# Designing a minibinder against a Mesorhizobium Rap1a domain protein

The target is a Rap1a immunity protein domain-containing protein from an unclassified Mesorhizobium.

Target sequence: MKYIIAVAVVLVSSQASKAAEGTQLLGACRELVGGLHSNNQTKDGINVPNTFTSGLCMGSMEMLQALSQLRFQGESRPALALCVPTEVRTTQYARIVVKYLDAHPEELHQDGSYLAYMALNSAFPCKEAQSAK

Starting binder sequence: SEEIFEKFSSEISRYFEEYEKGKIGREEALLYILNSAISFFNELFRNGFFGEESLRENYDKAKSLLEKFNRV

In silico complex, binder last:
């Protein structure tokens, strides 16, 4: 019983990419962005979503923001090669992701986490991340 | 939510171990960790853990865990 339960949990974890597909992320972030004018942001930059879908987007953007600010010891550039200004709020992250996914329907079958990264990389590249184009 | 966090913690520890062993590259490990973090919040939401206080607590826990690997 214990091993069967543990195996099932691991298998569900291995399928997390299905739940984070680009189509799901786009829908979630559209709902969040559409709700911003009817629901105020909470203090500390974390919105309290009034739907599951909005919360999925908000949580995803909060984690993306946290990782975008990460720098490894002794390195001058961000770990993810994203140069997002510190004043950019997570709701702006969501707007950027929606814009990117709307412009790239051919990519929506891909992993949502990767597409969120690509959206932010497209909007806020670091100079050295892309051979200084 | 403790079980959901423990799964997330186990996943990112595994990805960092694989990176340290040279099995995956740095960019690959960081993107896997990002996916695990997003999946963690998705699972919290599926299980009803989406009140403001719950989200803040879980965000702070996740951020603290990720910062432990800051020197990689």
């Amino acid at each position: 019983m214990k091993y069967i339960i543990a195996v099932a949990v691991v298998l569900v974890s291995s399928q997390a990419s299905k739940a984070a597909e680009g189509t799901q992320l786009l829908g979630a972030c559209r709902e969040l962005v559409g709700g911003l004018h009817s629901n105020n942001q909470t203090k500390d930059g974390i919105n309290v979503p009034n739907t599951f879908t909005s919360g999925l987007c908000m949580g995803s953007m909060e984690m993306l923001q946290a990782l975008s600010q990460l720098r490894f010891q002794g390195e001058s550039r961000p770990a993810l090669a994203l140069c997002v200004p510190t004043e950019v709020r997570t709701t702006q992250y969501a707007r950027i992701v929606v814009k990117y996914l709307d412009a790239h329907p051919e990519e929506l079958h891909q992993d949502g986490s990767y597409l969120a990264y690509m959206a932010l990389n497209s909007a806020f590249p670091c100079k050295e991340a892309q051979s200084a184009k | 939510s403790e079980e959901i966090f423990e799964k997330f913690s186990s996943e990112i520890s595994r990805y960092f171990e694989e990176y340290e062993k040279g099995k995956i590259g740095r960019e690959e490990a960081l993107l896997y960790i990002l996916n695990s973090a997003i999946s963690f919040f998705n699972e919290l939401f599926r299980n009803g853990f989406f009140g403001e206080e719950s989200l803040r607590e879980n965000y702070d826990k996740a951020k603290s865990l990720l910062e432990k690997f800051n020197r990689v």

All structures here are computed, and each mutation's effect is inferred from those predictions rather than measured.

## The helix ends and loops

When G51L+F69I+N70D is introduced into the starting design, predicted binding declines. Binder Gly51 and Phe69 have no lasting target contacts beforehand, whereas Asn70, just past helix 3, rests against target Leu70 and hydrogen-bonds to the backbone of target Arg71. The variant cannot be placed reliably on the target. Aspartate lacks asparagine's hydrogen-bond donor, which may matter, but any of the three mutations could be responsible.

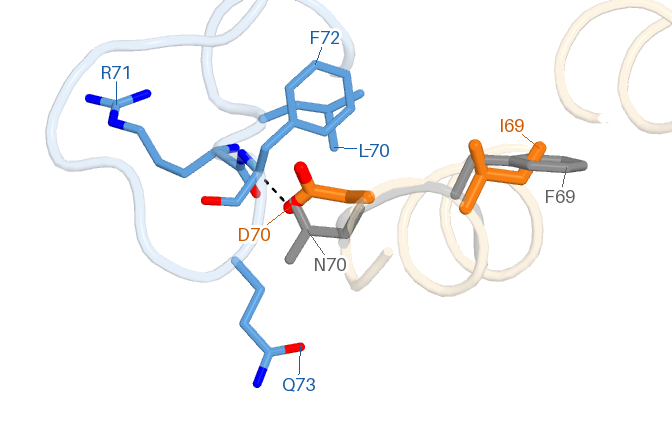
N70D and F69I beside target Leu70, Arg71 and Phe72, with old side chains gray, new ones orange and target residues blue. Only one of the repeated predictions is pictured each time, with dashes for its possible hydrogen bonds; the text goes by what most predictions agree on, which may be fewer bonds.

The takeaway for G51D is that predicted binding holds steady. Neither glycine nor aspartate engages the target consistently from this loop position. Binder Tyr59 gains a hydrogen bond to target Glu62 without evident benefit, and the starting sequence remains the working design.

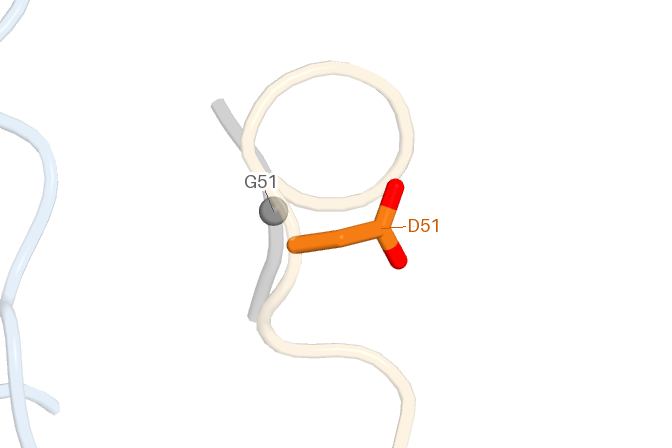
G51D, with no target residue near enough to draw.

What R26E+E52L+F69S does to modelled binding is weaken it. Binder Arg26, on helix 2, lies against target Phe72 and forms a salt bridge with target Glu75, while the other two positions lack stable contacts. The variant has no dependable bound arrangement. Repulsion between the new glutamate and target Glu75 is a plausible cause, though it is not tested alone.

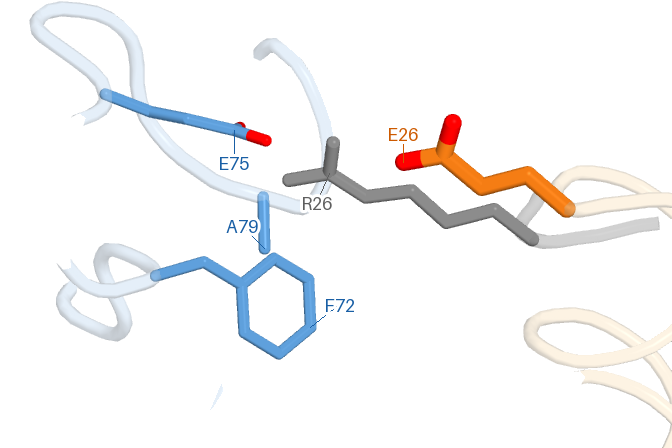
R26E laid onto the earlier design's pose, near target Phe72, Glu75 and Ala79.

## The center of helix 2 and its neighbors

With A37T, the variant likely ranks below the working design in predicted binding. Binder Ala37 sits against target Met63, and with threonine there the docking becomes uncertain. A branched side chain bearing a hydroxyl may be too bulky or too polar for this spot, and it is also less suited to a helix.

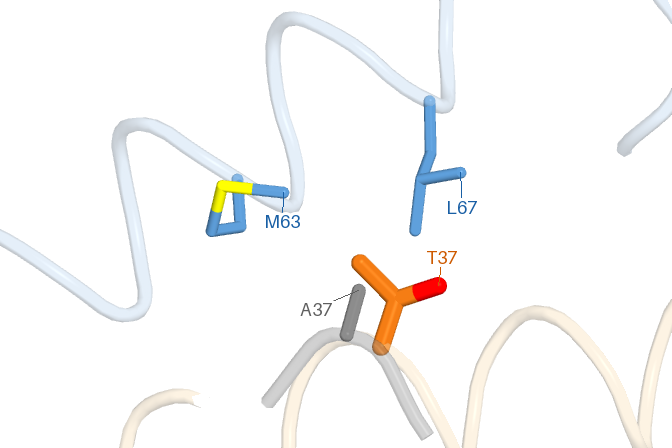
A37T beside target Met63 and Leu67.

For L34F, the computed verdict is improved binding. Binder Leu34, in the middle of helix 2, contacts target Leu64, Leu67 and Ser113. Phenylalanine keeps these partners and adds target Met63 and Ala116, although binder Ile38 loses its contact with target Ser60. The ring appears to fill a largely nonpolar pocket more completely. This variant becomes the working design.

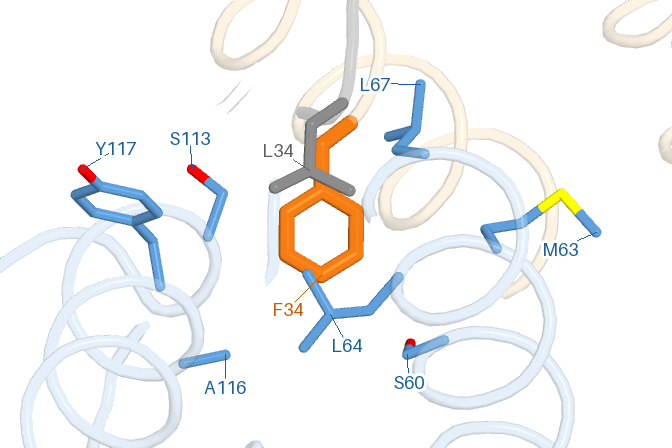
L34F among target Met63, Leu64, Leu67, Ser113 and Ala116.

When Y19R enters the working design, predicted binding declines. Binder Tyr19 reaches from helix 1 to target Phe72, and the arginine variant yields no trustworthy complex. A flexible, charged side chain is probably a poor substitute for the aromatic surface that meets this ring.

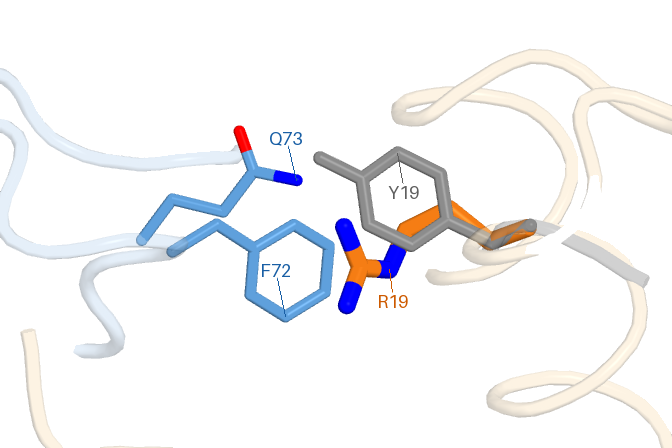
Y19R laid onto the earlier design's pose, near target Phe72 and Gln73.

The takeaway for A37T, now alongside binder Phe34, is that predicted binding deteriorates sharply. Alanine's contact with target Met63 again gives way to an uncertain placement. A decline in both backgrounds suggests that the position itself tolerates threonine poorly.

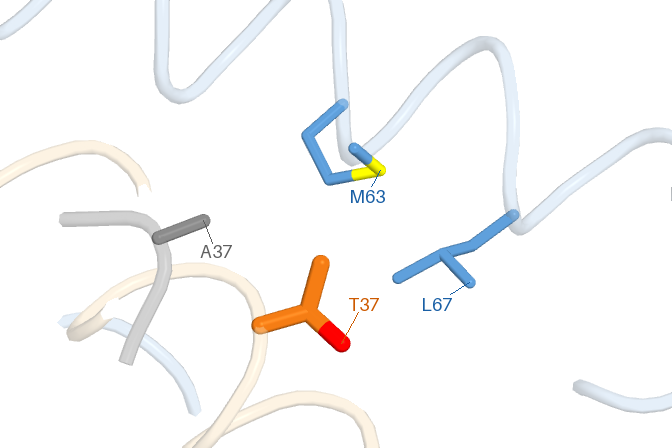
A37T with target Met63 and Leu67.

What F34W does to modelled binding is weaken it greatly. Binder Phe34 nestles among target Met63, Leu64, Leu67, Ser113 and Ala116, but tryptophan leaves the binding mode unresolved. The series suggests a pocket of limited size, which leucine underfills and the double ring of tryptophan overfills.

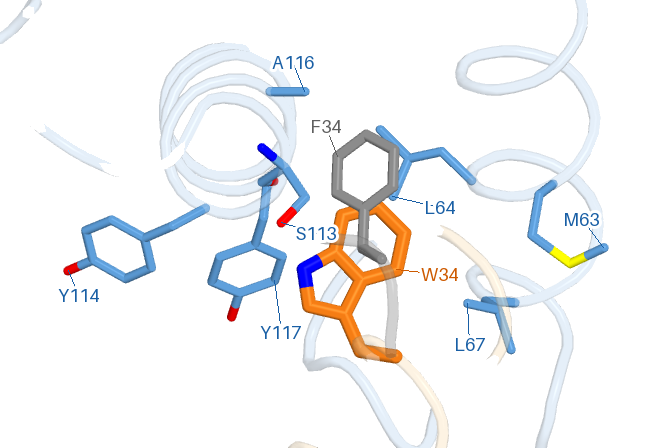
F34W among target Met63, Leu64, Leu67, Ser113 and Ala116.

With L66Q, the variant is expected to rank far below the working design as a binder. Binder Leu66, on helix 3, covers target Met63 and Leu67, which also border binder Phe34. No reliable complex emerges with glutamine, perhaps because its amide would be buried against nonpolar side chains without good hydrogen-bond partners.

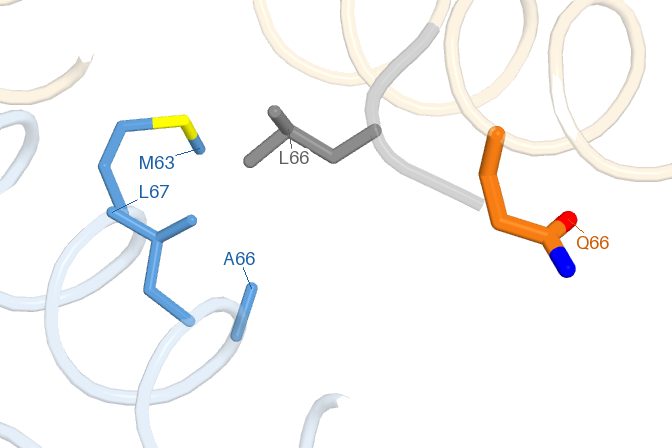
L66Q laid onto the earlier design's pose, near target Met63, Ala66 and Leu67.

## The patch around target Leu56 and the flanking contacts

For N42L+G51D+L66V, the computed verdict is improved binding. On helix 2, binder position 42 trades a hydrogen bond with target Gln24 for nonpolar contact with target Leu56. Binder Val66 still covers target Met63 and Leu67, and binder Asp51 has no regular partner. Elsewhere, binder Phe41 and Lys63 pick up target Ser60 and Ala66, respectively, while binder Ala62 loses target Met63.

The new leucine pairing is an attractive explanation, especially as G51D alone is neutral in the starting design, but the contributions cannot be separated. All three mutations pass into the working design.

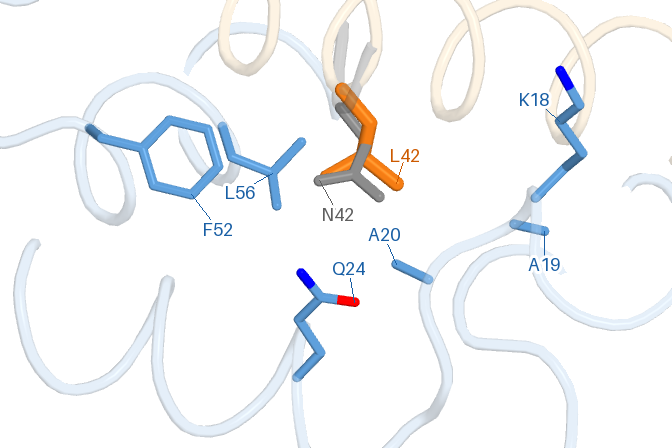
N42L near target Ala20, Gln24, Phe52 and Leu56.

When L42R is introduced, predicted binding declines. Arginine restores a hydrogen bond to target Gln24 but gives up target Leu56. Binder Phe41 also loses target Ser60, and binder Arg26 loses a hydrogen bond to the backbone of target Ala79, although binder Tyr59 gains contact with target Glu62. Nonpolar packing at position 42 seems worth more than a hydrogen bond for which water can compete.

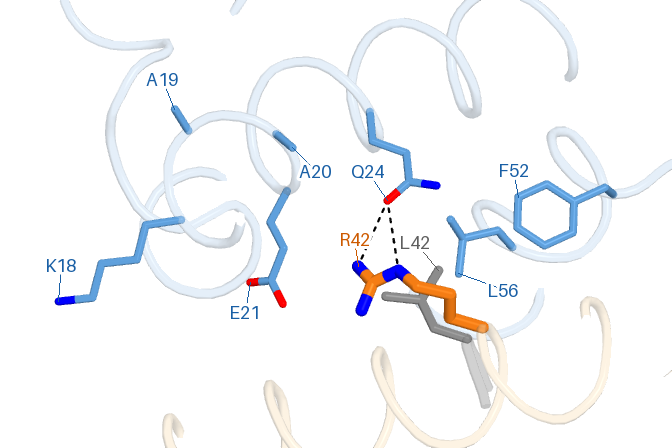
L42R near target Glu21, Gln24, Phe52 and Leu56.

The takeaway for Y59W is that predicted binding deteriorates severely. Binder Tyr59, on helix 3, lies over target Gly59 and hydrogen-bonds to the backbone of target Gly55. Tryptophan touches both glycines but loses the bond. Glycines leave a helix backbone accessible, and tyrosine probably has the shape to cover this surface while positioning its hydroxyl for bonding.

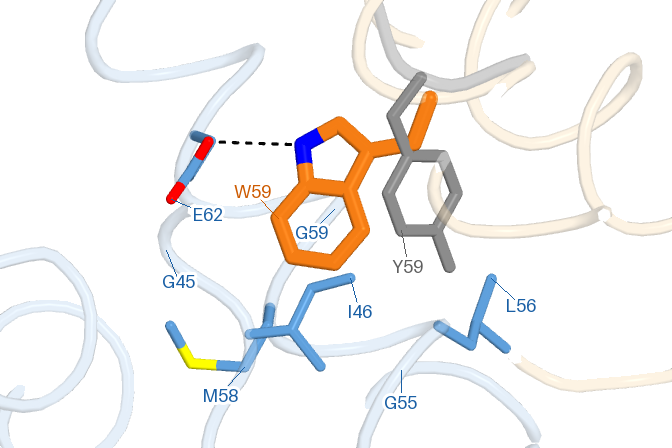
Y59W beside target Gly55, Met58, Gly59 and Glu62.

What L31A+E67K+F69R does to modelled binding is weaken it greatly. Binder Leu31, on helix 2, contacts target Leu80 and Tyr117, whereas binder Glu67 and Phe69 only graze the region around target Leu70. The variant cannot be docked with confidence. Shortening the leucine could remove useful nonpolar surface, but the two new positive charges may also contribute.

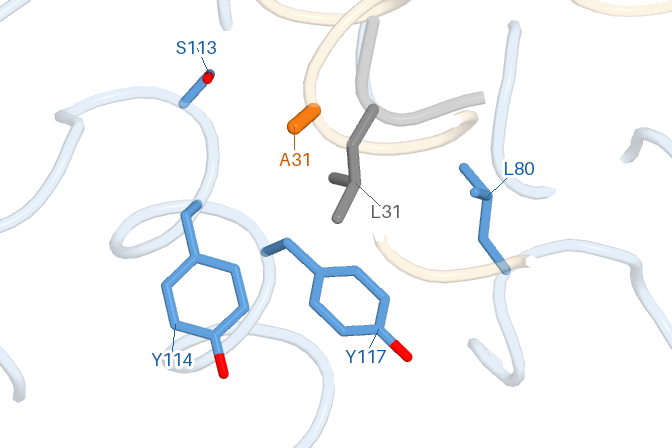
L31A near target Leu80, Ser113, Tyr114 and Tyr117.

With Y19H+F45I+R46Q, the variant likely falls below the working design in predicted binding. Binder His19 fails to keep tyrosine's contact with target Phe72. On helix 2, Ile45 retains target Phe52, Gly55 and Leu56, and position 46, previously unengaged, just brushes target Gln24. The lost aromatic contact echoes Y19R, although the other two mutations cannot be ruled out.

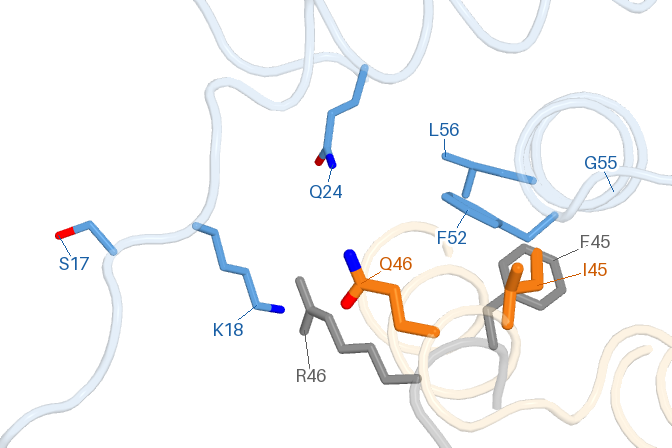
F45I and R46Q near target Gln24, Phe52, Gly55 and Leu56.

## The rim of the interface

For E27K, the computed verdict is greatly improved binding. Binder Glu27, early in helix 2, scarcely reaches target Ala79. Lysine both lies against target Tyr117 and hydrogen-bonds to it. Its long hydrocarbon stem and terminal amine plausibly suit the ring and hydroxyl of tyrosine, and the charge reversal may also help. The mutation joins the working design.

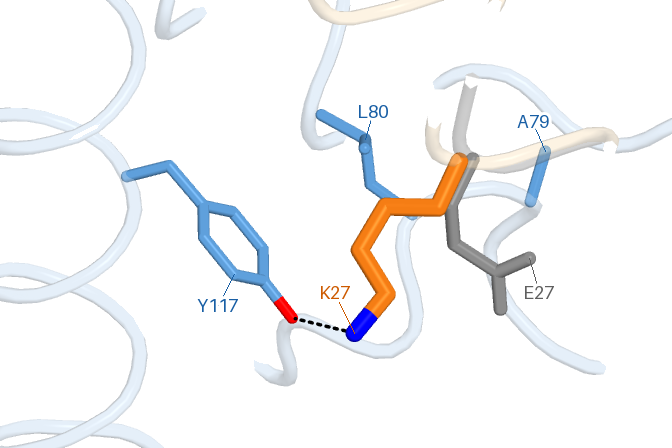
E27K near target Ala79, Leu80 and Tyr117.

When F16W is introduced, predicted binding declines. Both the old and the new ring on binder helix 1 contact target Phe72. Binder Leu31 and Arg46 even gain contacts with target Leu80 and Phe52, respectively, and binder Asn35 gains a hydrogen bond to target Ser113. The contacts do not explain the decline.

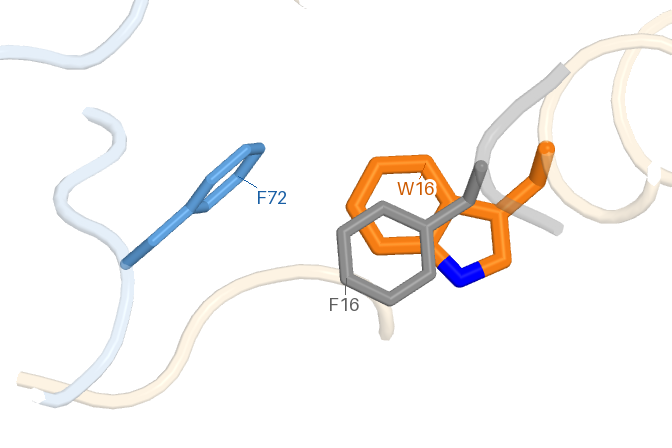
F16W beside target Phe72.

The takeaway for E67A is that predicted binding holds steady. Binder Glu67, on helix 3, only skims target Ala66 and Leu70, and alanine still skims the latter. Nearby helix 3 residues gain some packing, while binder Phe41 loses target Ser60. The glutamate appears dispensable, but the mutation is not carried forward.

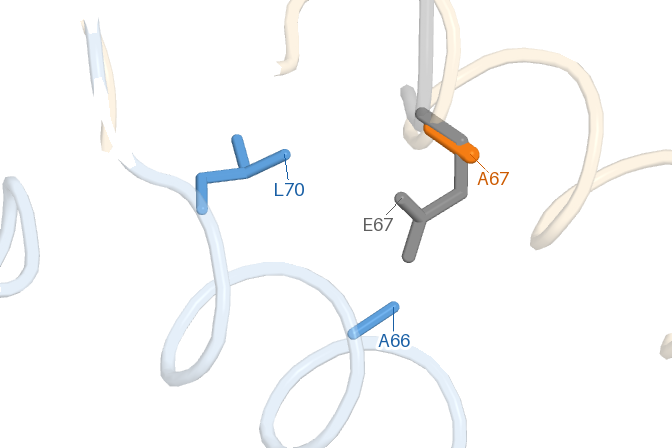
E67A near target Ala66 and Leu70.

What E52A does to modelled binding is weaken it. Binder Glu52, at the start of helix 3, has no persistent target partner, and alanine makes only glancing contact with target Asn50. Binder Leu31 and Asn35 gain the same interactions as with F16W. Nothing in these contacts accounts for the loss.

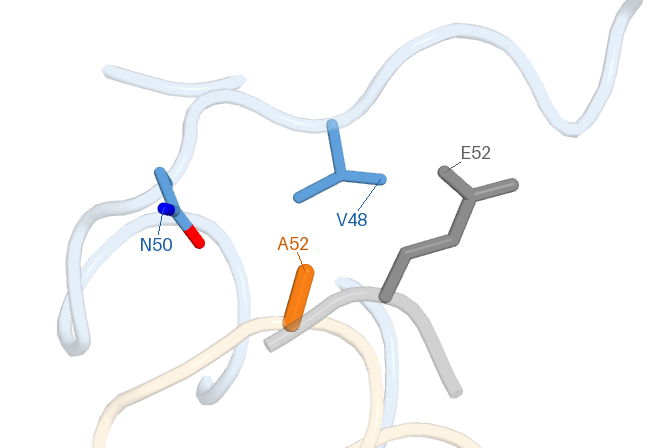
E52A near target Val48 and Asn50.

## The helix 2 face opposite target Met63

With A37G+I38A+R46L, the variant is expected to rank far below the working design as a binder. Binder Ala37 and Ile38 rest on target Met63 and Ser113, respectively, but their smaller replacements hardly reach the target, and position 46 stays marginal.

The binder shifts. It gains some contacts, including one between its Phe8 and target Met63, but its Phe41 loses target Ser60, and its Leu42 and Phe45 both lose target Leu56. Reduced packing and glycine's flexibility are plausible causes, though no single mutation is isolated.

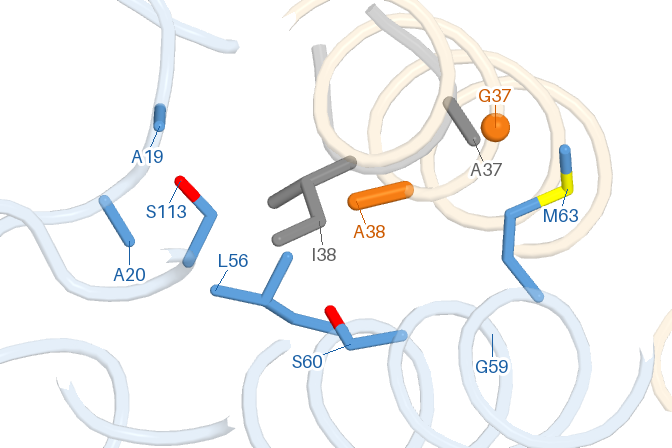
I38A and A37G near target Leu56, Ser60, Met63 and Ser113.

## The interface as a whole

The best design overall carries E27K+L34F+N42L+G51D+L66V. It has a confidently modelled interface and ranks far above the starting design in predicted binding.

Final binder sequence: SEEIFEKFSSEISRYFEEYEKGKIGRKEALLYIFNSAISFFLELFRNGFFDEESLRENYDKAKSLVEKFNRV

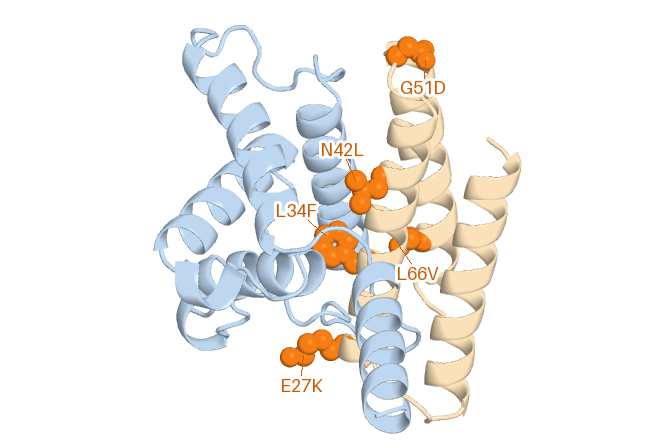
The final complex, with the target pale blue, the binder pale orange and side chains that differ from the start as orange spheres.

The predictions favor a nonpolar core built on binder helix 2. Phenylalanine at position 34 fits among target Met63, Leu64, Leu67 and Ala116, supported by a small alanine at 37 and by binder Leu30, Leu31, Ile38 and Phe41. Binder Leu42 and Phe45 extend this surface over target Leu56, while leucine or valine at 66 covers target Met63 and Leu67 from helix 3.

Around the core, they favor side chains that combine packing with a polar bond: binder Lys27 at target Tyr117, and binder Tyr59 at target Gly55 and Gly59. The best design also keeps its Arg26 paired with target Glu75, and its Phe16 and Tyr19 against target Phe72.

The predictions disfavor tryptophan at binder positions 16, 34 and 59, threonine at 37, arginine at 19 or 42, glutamine at 66 and, for unclear reasons, alanine at 52. Shortening binder Leu31 or Ile38 and reversing the charge at 26 also look risky, though that evidence comes only from combined mutations.